The target is the succinate dehydrogenase flavin-adding protein, antitoxin of the CptAB toxin-antitoxin pair, from a Hyphomicrobiales bacterium, or possibly one domain of it: MIKNLPDTQNRRKRVLWRARHRGMKEMDLMLGRYAEQNLAGMNEAQLTEFETILEVSDALLLDWLTGKSETPDDFQTVMFTQIKSQSFLTSDYKKL

The starting antibody Fv, numbered sequentially along each chain, is: VH: EVQLLESGGGLVQPGGSLRLSCAASGFTNNRLSMNWVRQAPGKGLEWVSSINGLGNKIYYADSLKGRFTISRDNSKNTLYLQMNSLRAEDTAVYYCARVDLENRLIWGQGTLVTVSS VL: QSVLTQPPSASGTPGQRVTISCTGTSSNNLGRQIVSWYQQLPGTAPKLLIYGDKPADSGVPNRFSGSKSGTSASLAISGLRSEDFADYYCGTRDSSTRAQVFGGGTRLEIK

A model of the two together, with the target as the first chain:
Amino acid sequence: MIKNLPDTQNRRKRVLWRARHRGMKEMDLMLGRYAEQNLAGMNEAQLTEFETILEVSDALLLDWLTGKSETPDDFQTVMFTQIKSQSFLTSDYKKL
Amino acid sequence: EVQLLESGGGLVQPGGSLRLSCAASGFTNNRLSMNWVRQAPGKGLEWVSSINGLGNKIYYADSLKGRFTISRDNSKNTLYLQMNSLRAEDTAVYYCARVDLENRLIWGQGTLVTVSS
Amino acid sequence: QSVLTQPPSASGTPGQRVTISCTGTSSNNLGRQIVSWYQQLPGTAPKLLIYGDKPADSGVPNRFSGSKSGTSASLAISGLRSEDFADYYCGTRDSSTRAQVFGGGTRLEIK
């Protein structure tokens, strides 16, 4: 009998590590906190969506958040909106 | 590495139908937008249609007037273009093009559609 | 009809520098959009060459560069070589229609 691999547990650990270790303090906090609060409750589709967001560079994410570039359709989602709603980042960067 | 392979082109008479397919492979997620772009012989690039990663946001060039239908099957990593009521001016190489995470287009090799009596 | 405008042709001699312009229209003013440049060699599919001001990958020679100012974008090719004979297209995404929008293409000839 072939047993399911324990990939889901390792996957969540990798996702959490990536969310916390971005290199930009604001992104580390924003993505890391979202992961800490929500990751355990994500289903397969939500995990895939969050992993896709984590693959985007911090510079590009910041451009979307500040309006320097339009957020692509693929990222105009409930999850991305929840990440954006962390207010300390958005209001400060819009004024620049 | 992303690879895009179009198929389903060929010779068809005016008023006929064809269904194009684009098989996508070699990428780490399949939730990004895909496009059809065509190029008539000796002419430039013309966007045809786009579909987002989930398949629930669909856009068409105005010139198609409802003759073409884009769809995708994410379980097969495949994009489709159903072309109906084909006209001679639809003769072109049809390219599949996928955005990457930086919203840059990655192109397939194209499939030729010839609409001729 | 909202298209990006490019000259239909450009030419240069080996070793020279040439620029190819891409000018927006009322519906595609190139304001916040990233402008991409595609190279299409004879008989081949288009290939992304430049996105914004950066090469698409490490295989793109440094002699290709892109820039944008106002409603216009430019592809610059320095040190022209015979293999640069191709059609070059600018492209962007129209934020209102979500369409991919292309210029008419520029045929570059090496004399």

Every structure and binding outcome here is a computer prediction, not a measurement.

Does predicted binding go up, down or stay flat after light-chain R to S at position 32 and R to L at 93? Down. Two positive charges go, but neither the starting design nor this mutant docks convincingly, so no contacts explain the drop.

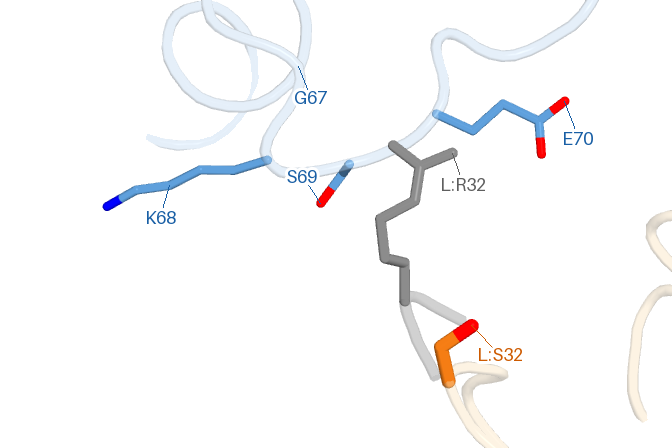
Light-chain R to S at 32 near target K68 and E70, with the old side chain gray, the new one orange and the target blue. Each close-up shows one of several predicted models, with close polar atoms joined by dashes; only those that persist from model to model count as bonds in the text.

Do heavy-chain S to Y at 33 and E to R at 102, with light-chain S to Y at 95, hurt predicted binding? Yes, they do. The mutant's placement is again too uncertain to explain why, and the starting design remains the current lead.

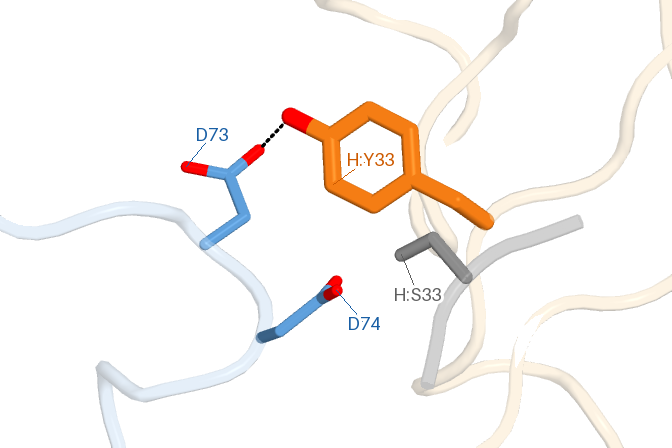
Heavy-chain S to Y at 33 beside target D73 and D74.

How does a mutant with heavy-chain N to I at 30 and L to V at 101 fare against the current lead? It is predicted to fare better, and both replacements carry forward. A credible pose emerges, with V101 against target E55 and V56, though I30 makes no consistent contact. The compact valine may fit well here, but neither replacement is tested alone.

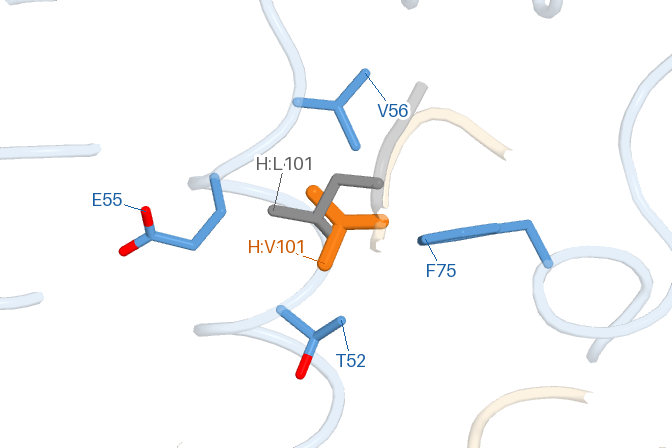
Heavy-chain L to V at 101 among target T52, E55, V56 and F75.

Which way does predicted binding move after heavy-chain G to K at 53, V to H at 101 and E to T at 102? Sharply down, and the pose becomes unreliable. In the current lead, G53's backbone hydrogen-bonds to target D74, V101 meets E55 and V56, and E102 hydrogen-bonds to S57 and touches L60. Disturbing all three may be too much.

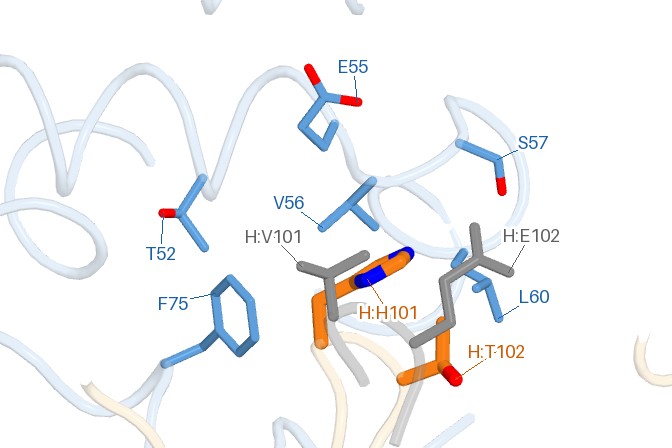
Heavy-chain V to H at 101 and E to T at 102 near target E55, V56, S57 and L60.

Is predicted binding harmed by heavy-chain E to H at 102 and N to Q at 103? No, it improves greatly, and this mutant becomes the current lead. H102 gives up one of glutamate's hydrogen bonds but keeps the one to target S57's backbone, and its ring rests on V56 as well as L60. Q103 touches P72 as asparagine did, while light-chain R32 picks up target K68. Broader packing may help, though the replacements' shares can't be separated.

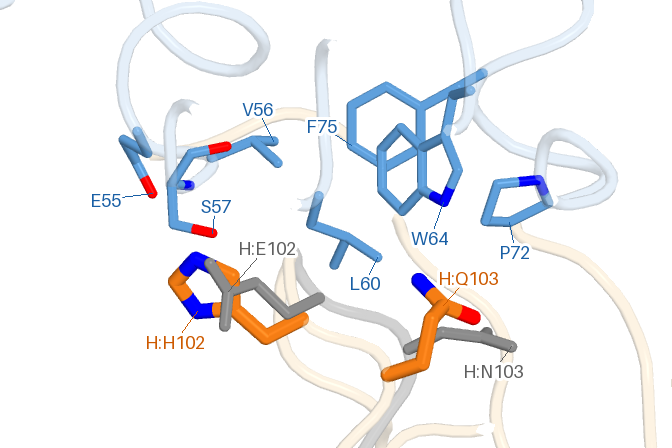
Heavy-chain E to H at 102 and N to Q at 103 near target V56, S57, L60 and P72.

How do heavy-chain I to V at 30, R to N at 31 and L to W at 32 compare? They fare far worse in the prediction. In the current lead, I30 lies across target T48, E49 and T52, with a backbone hydrogen bond to T52; the shorter valine keeps only the T52 packing. Both residues at 31 just graze D74. W32 extends leucine's D74 contact to T52 and F75, but heavy-chain N29 loses T52 and E55, and V101 loses F75. The big ring may crowd out its neighbors.

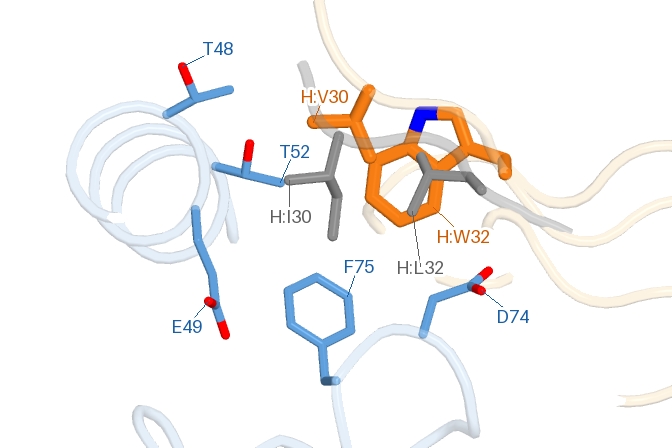
Heavy-chain I to V at 30 and L to W at 32 near target T48, T52, D74 and F75.

Is predicted binding up, down or flat with heavy-chain L to D at 32 and V to L at 101, plus light-chain I to V at 34? Far down. D32 scarcely reaches target D74, plausibly because like charges repel. L101 keeps E55 and F75 but loses V56, and V34 drops a faint L60 contact. Heavy-chain Q103 gains W64, but N29 lets go of T52 and E55, and I30 of T48.

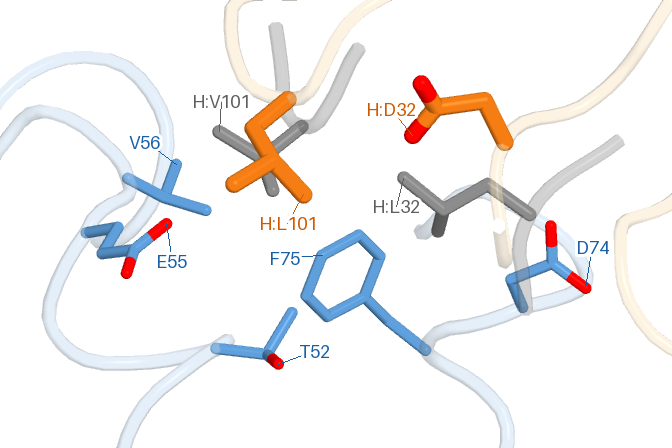
Heavy-chain V to L at 101 and L to D at 32 near target E55, V56, D74 and F75.

Do heavy-chain R to Q at 31 and light-chain I to V at 34 and R to F at 93 weaken predicted binding? No, it is essentially unchanged, and the current lead stays. Position 31 still grazes target D74, the light-chain positions lose faint contacts with L60 and D73, and heavy-chain K57 gains a salt bridge to D73. The three replaced residues seem peripheral.

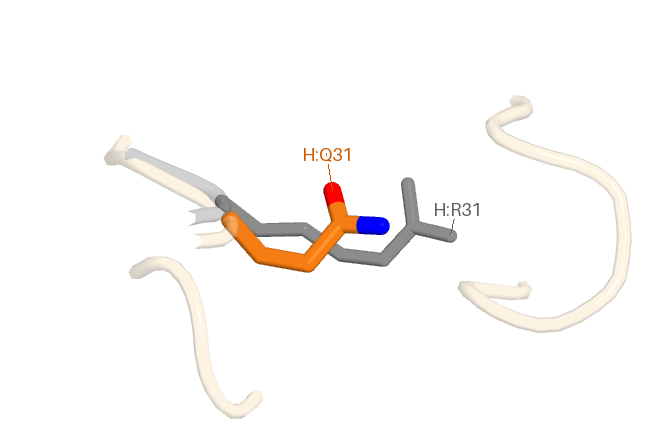
Heavy-chain R to Q at 31, with no target residue close enough to draw.

How does the mutant with heavy-chain N to Q at 29 and S to Y at 33 fare? Its predicted binding is far worse. The longer Q29 trades target T52 and a hydrogen bond to E55 for T48. Y33 gains D73 contacts and keeps the backbone bond to D74, but loses serine's second bond there. The pose shifts and heavy-chain I30 loses much of its grip, suggesting that shorter side chains seat this loop better.

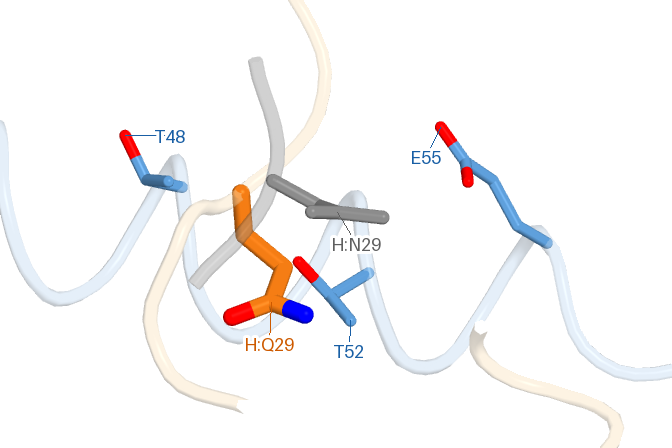
Heavy-chain N to Q at 29 near target T48, T52 and E55.

What happens to predicted binding after heavy-chain Q to M at 103 and light-chain S to L at 95? It goes down. The nonpolar M103 adds target F75 to glutamine's P72 contact, and position 95 still only brushes E70. Light-chain R32 loses K68, but the contacts don't clearly explain the decline.

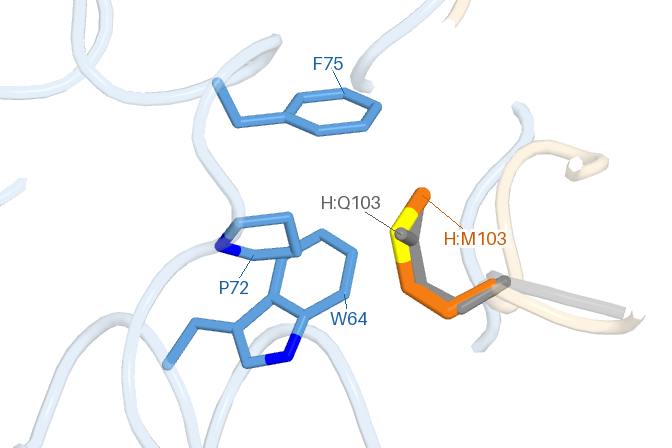
Heavy-chain Q to M at 103 near target W64, P72 and F75.

Does predicted binding suffer from heavy-chain L to Y at 32 and Q to L at 103, with light-chain R to Y at 98? Yes, badly, and no trustworthy pose remains. In the current lead, L32 touches target D74, Q103 touches P72, and R98 forms salt bridges with E70 and D73. Tyrosine cannot supply that positive charge, a plausible contributor.

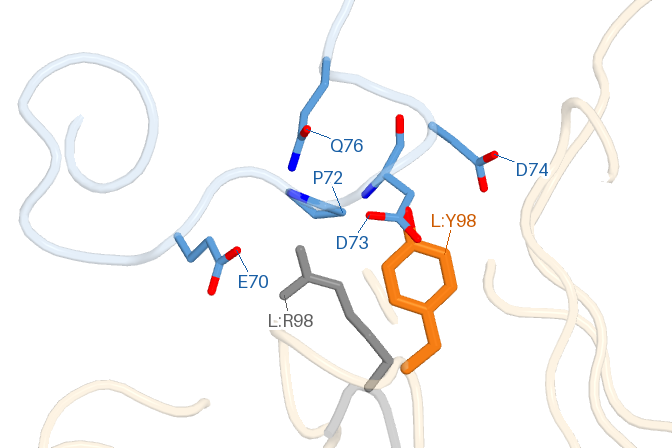
Light-chain R to Y at 98, overlaid on the current lead's pose, near target E70 and D73.

How do heavy-chain N to S at 29 and I to N at 30 measure up? They are predicted to fare far worse. S29 loses target T52 and E55 and only skims T48, while N30 retains just the T52 packing. Heavy-chain H102 also loses V56. Serine is probably too short to reach E55, and asparagine too polar to stand in for isoleucine.

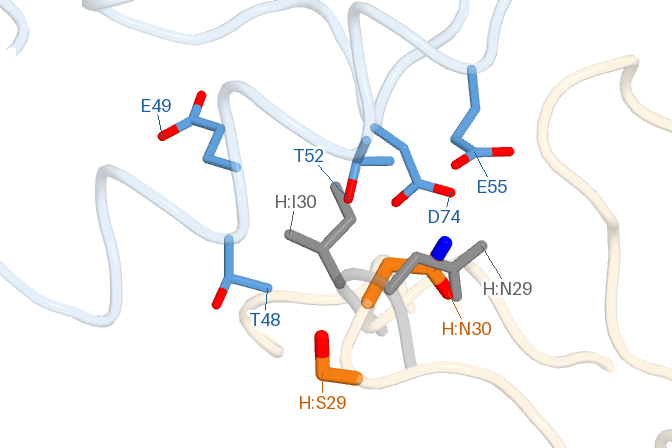
Heavy-chain I to N at 30 and N to S at 29 near target T48, E49, T52 and E55.

Does predicted binding rise, fall or hold after heavy-chain L to Y at 32 and H to I at 102, plus light-chain R to W at 98? It falls steeply, leaving no reliable pose. Isoleucine replaces the histidine lying against target V56, S57 and L60. Once more, position 32 grows bulkier and 98 loses the charge that pairs with E70 and D73, so either could be responsible too.

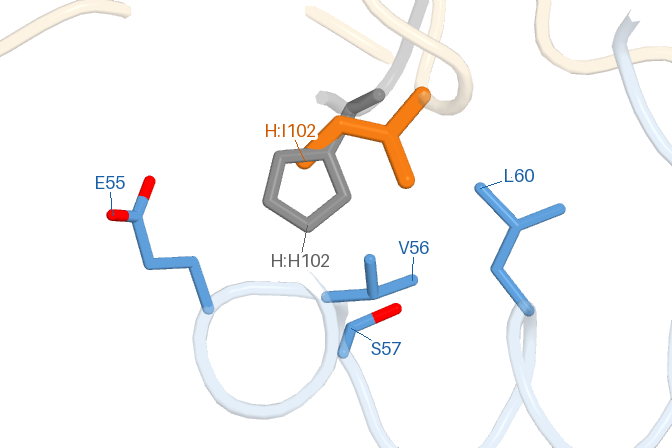
Heavy-chain H to I at 102, overlaid on the current lead's pose, near target V56, S57 and L60.

Do heavy-chain G to S at 53 and light-chain R to L at 32 hurt predicted binding? Yes, severely. S53 keeps the backbone bond to target D74, but leucine forfeits arginine's salt bridge to D63 and its K68 contact. Heavy-chain N29 also loses E55, and I30 loses T48 and E49. Either the missing charge or the added side chain at 53 could unsettle the fit.

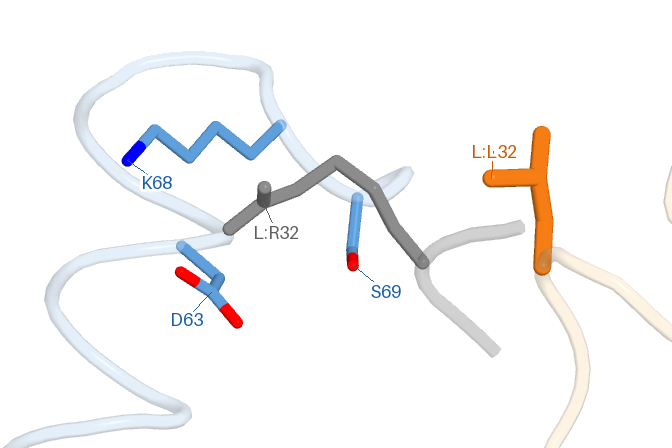
Light-chain R to L at 32 near target D63, K68 and S69.

How does a mutant with heavy-chain R to N at 31, V to L at 99 and H to D at 102 compare? It is predicted to fare better, and becomes the current lead. N31 still grazes target D74, while L99 loses valine's faint contact there. D102 gives up V56 but keeps L60 and the bond to S57's backbone, for which a carboxylate is a good partner. Heavy-chain Q103 gains W64 and light-chain R32 loses K68. These small changes don't reveal which replacement helps.

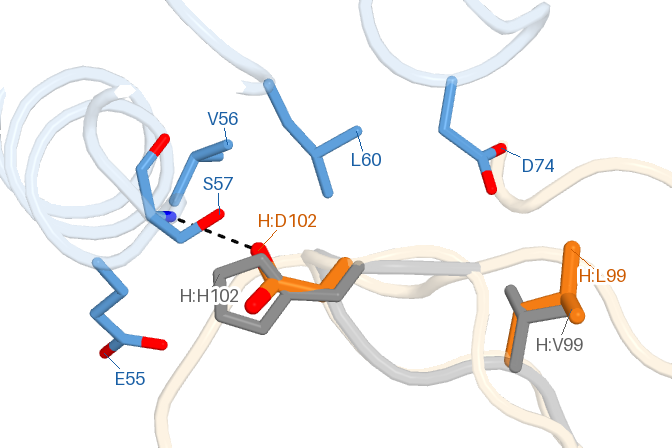
Heavy-chain H to D at 102 and V to L at 99 near target S57, L60 and D74.

Is predicted binding up, down or flat after heavy-chain N to L at 29 and Q to N at 103? Far down, with no dependable pose. Leucine's side chain cannot make N29's hydrogen bond to target E55, and asparagine may be too short to span W64 and P72 as Q103 does.

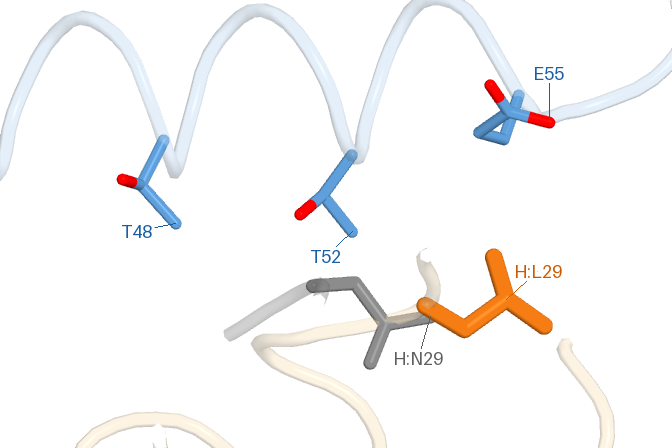
Heavy-chain N to L at 29 near target T48, T52 and E55.

The best design overall carries heavy-chain I30, N31, L99, V101, D102 and Q103 with the original light chain. It has a confidently modelled interface and is predicted to bind far better than the start: VH: EVQLLESGGGLVQPGGSLRLSCAASGFTNINLSMNWVRQAPGKGLEWVSSINGLGNKIYYADSLKGRFTISRDNSKNTLYLQMNSLRAEDTAVYYCARLDVDQRLIWGQGTLVTVSS VL: QSVLTQPPSASGTPGQRVTISCTGTSSNNLGRQIVSWYQQLPGTAPKLLIYGDKPADSGVPNRFSGSKSGTSASLAISGLRSEDFADYYCGTRDSSTRAQVFGGGTRLEIK

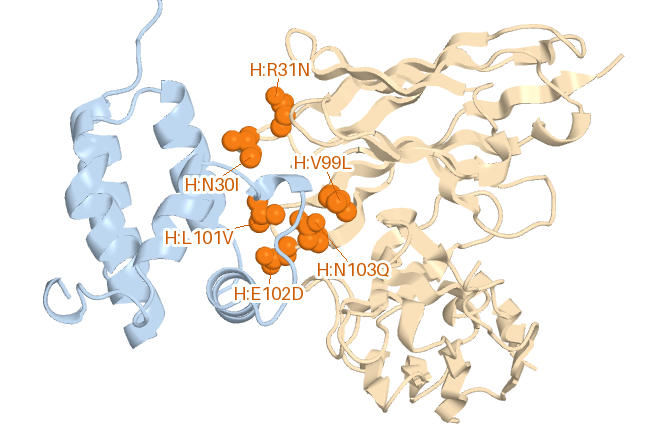
The whole final complex, with the target pale blue, the binder pale orange and changed side chains as orange spheres.

So what does this target want? Mostly from grouped replacements, the predictions favor a closely fitted heavy chain. Along the target's T48 to E55 helix, that means a short hydrogen-bonding N29 and a branched, nonpolar I30. Around target D74, it means a medium-sized L32 and small S33 and G53, with heavy-chain K57 and Y59 engaging D73. The third heavy-chain loop does best with a compact V101 against target E55, V56 and F75, a polar residue at 102 bonding to S57's backbone, and Q103 reaching W64 and P72.

On the light chain, the predictions favor keeping R98 opposite target E70, and probably R32. They argue against removing those charges, putting aromatics or an acid at heavy-chain 32, or resizing heavy-chain 29 and 30. Extra contacts at one position tend not to pay when the neighbors lose theirs.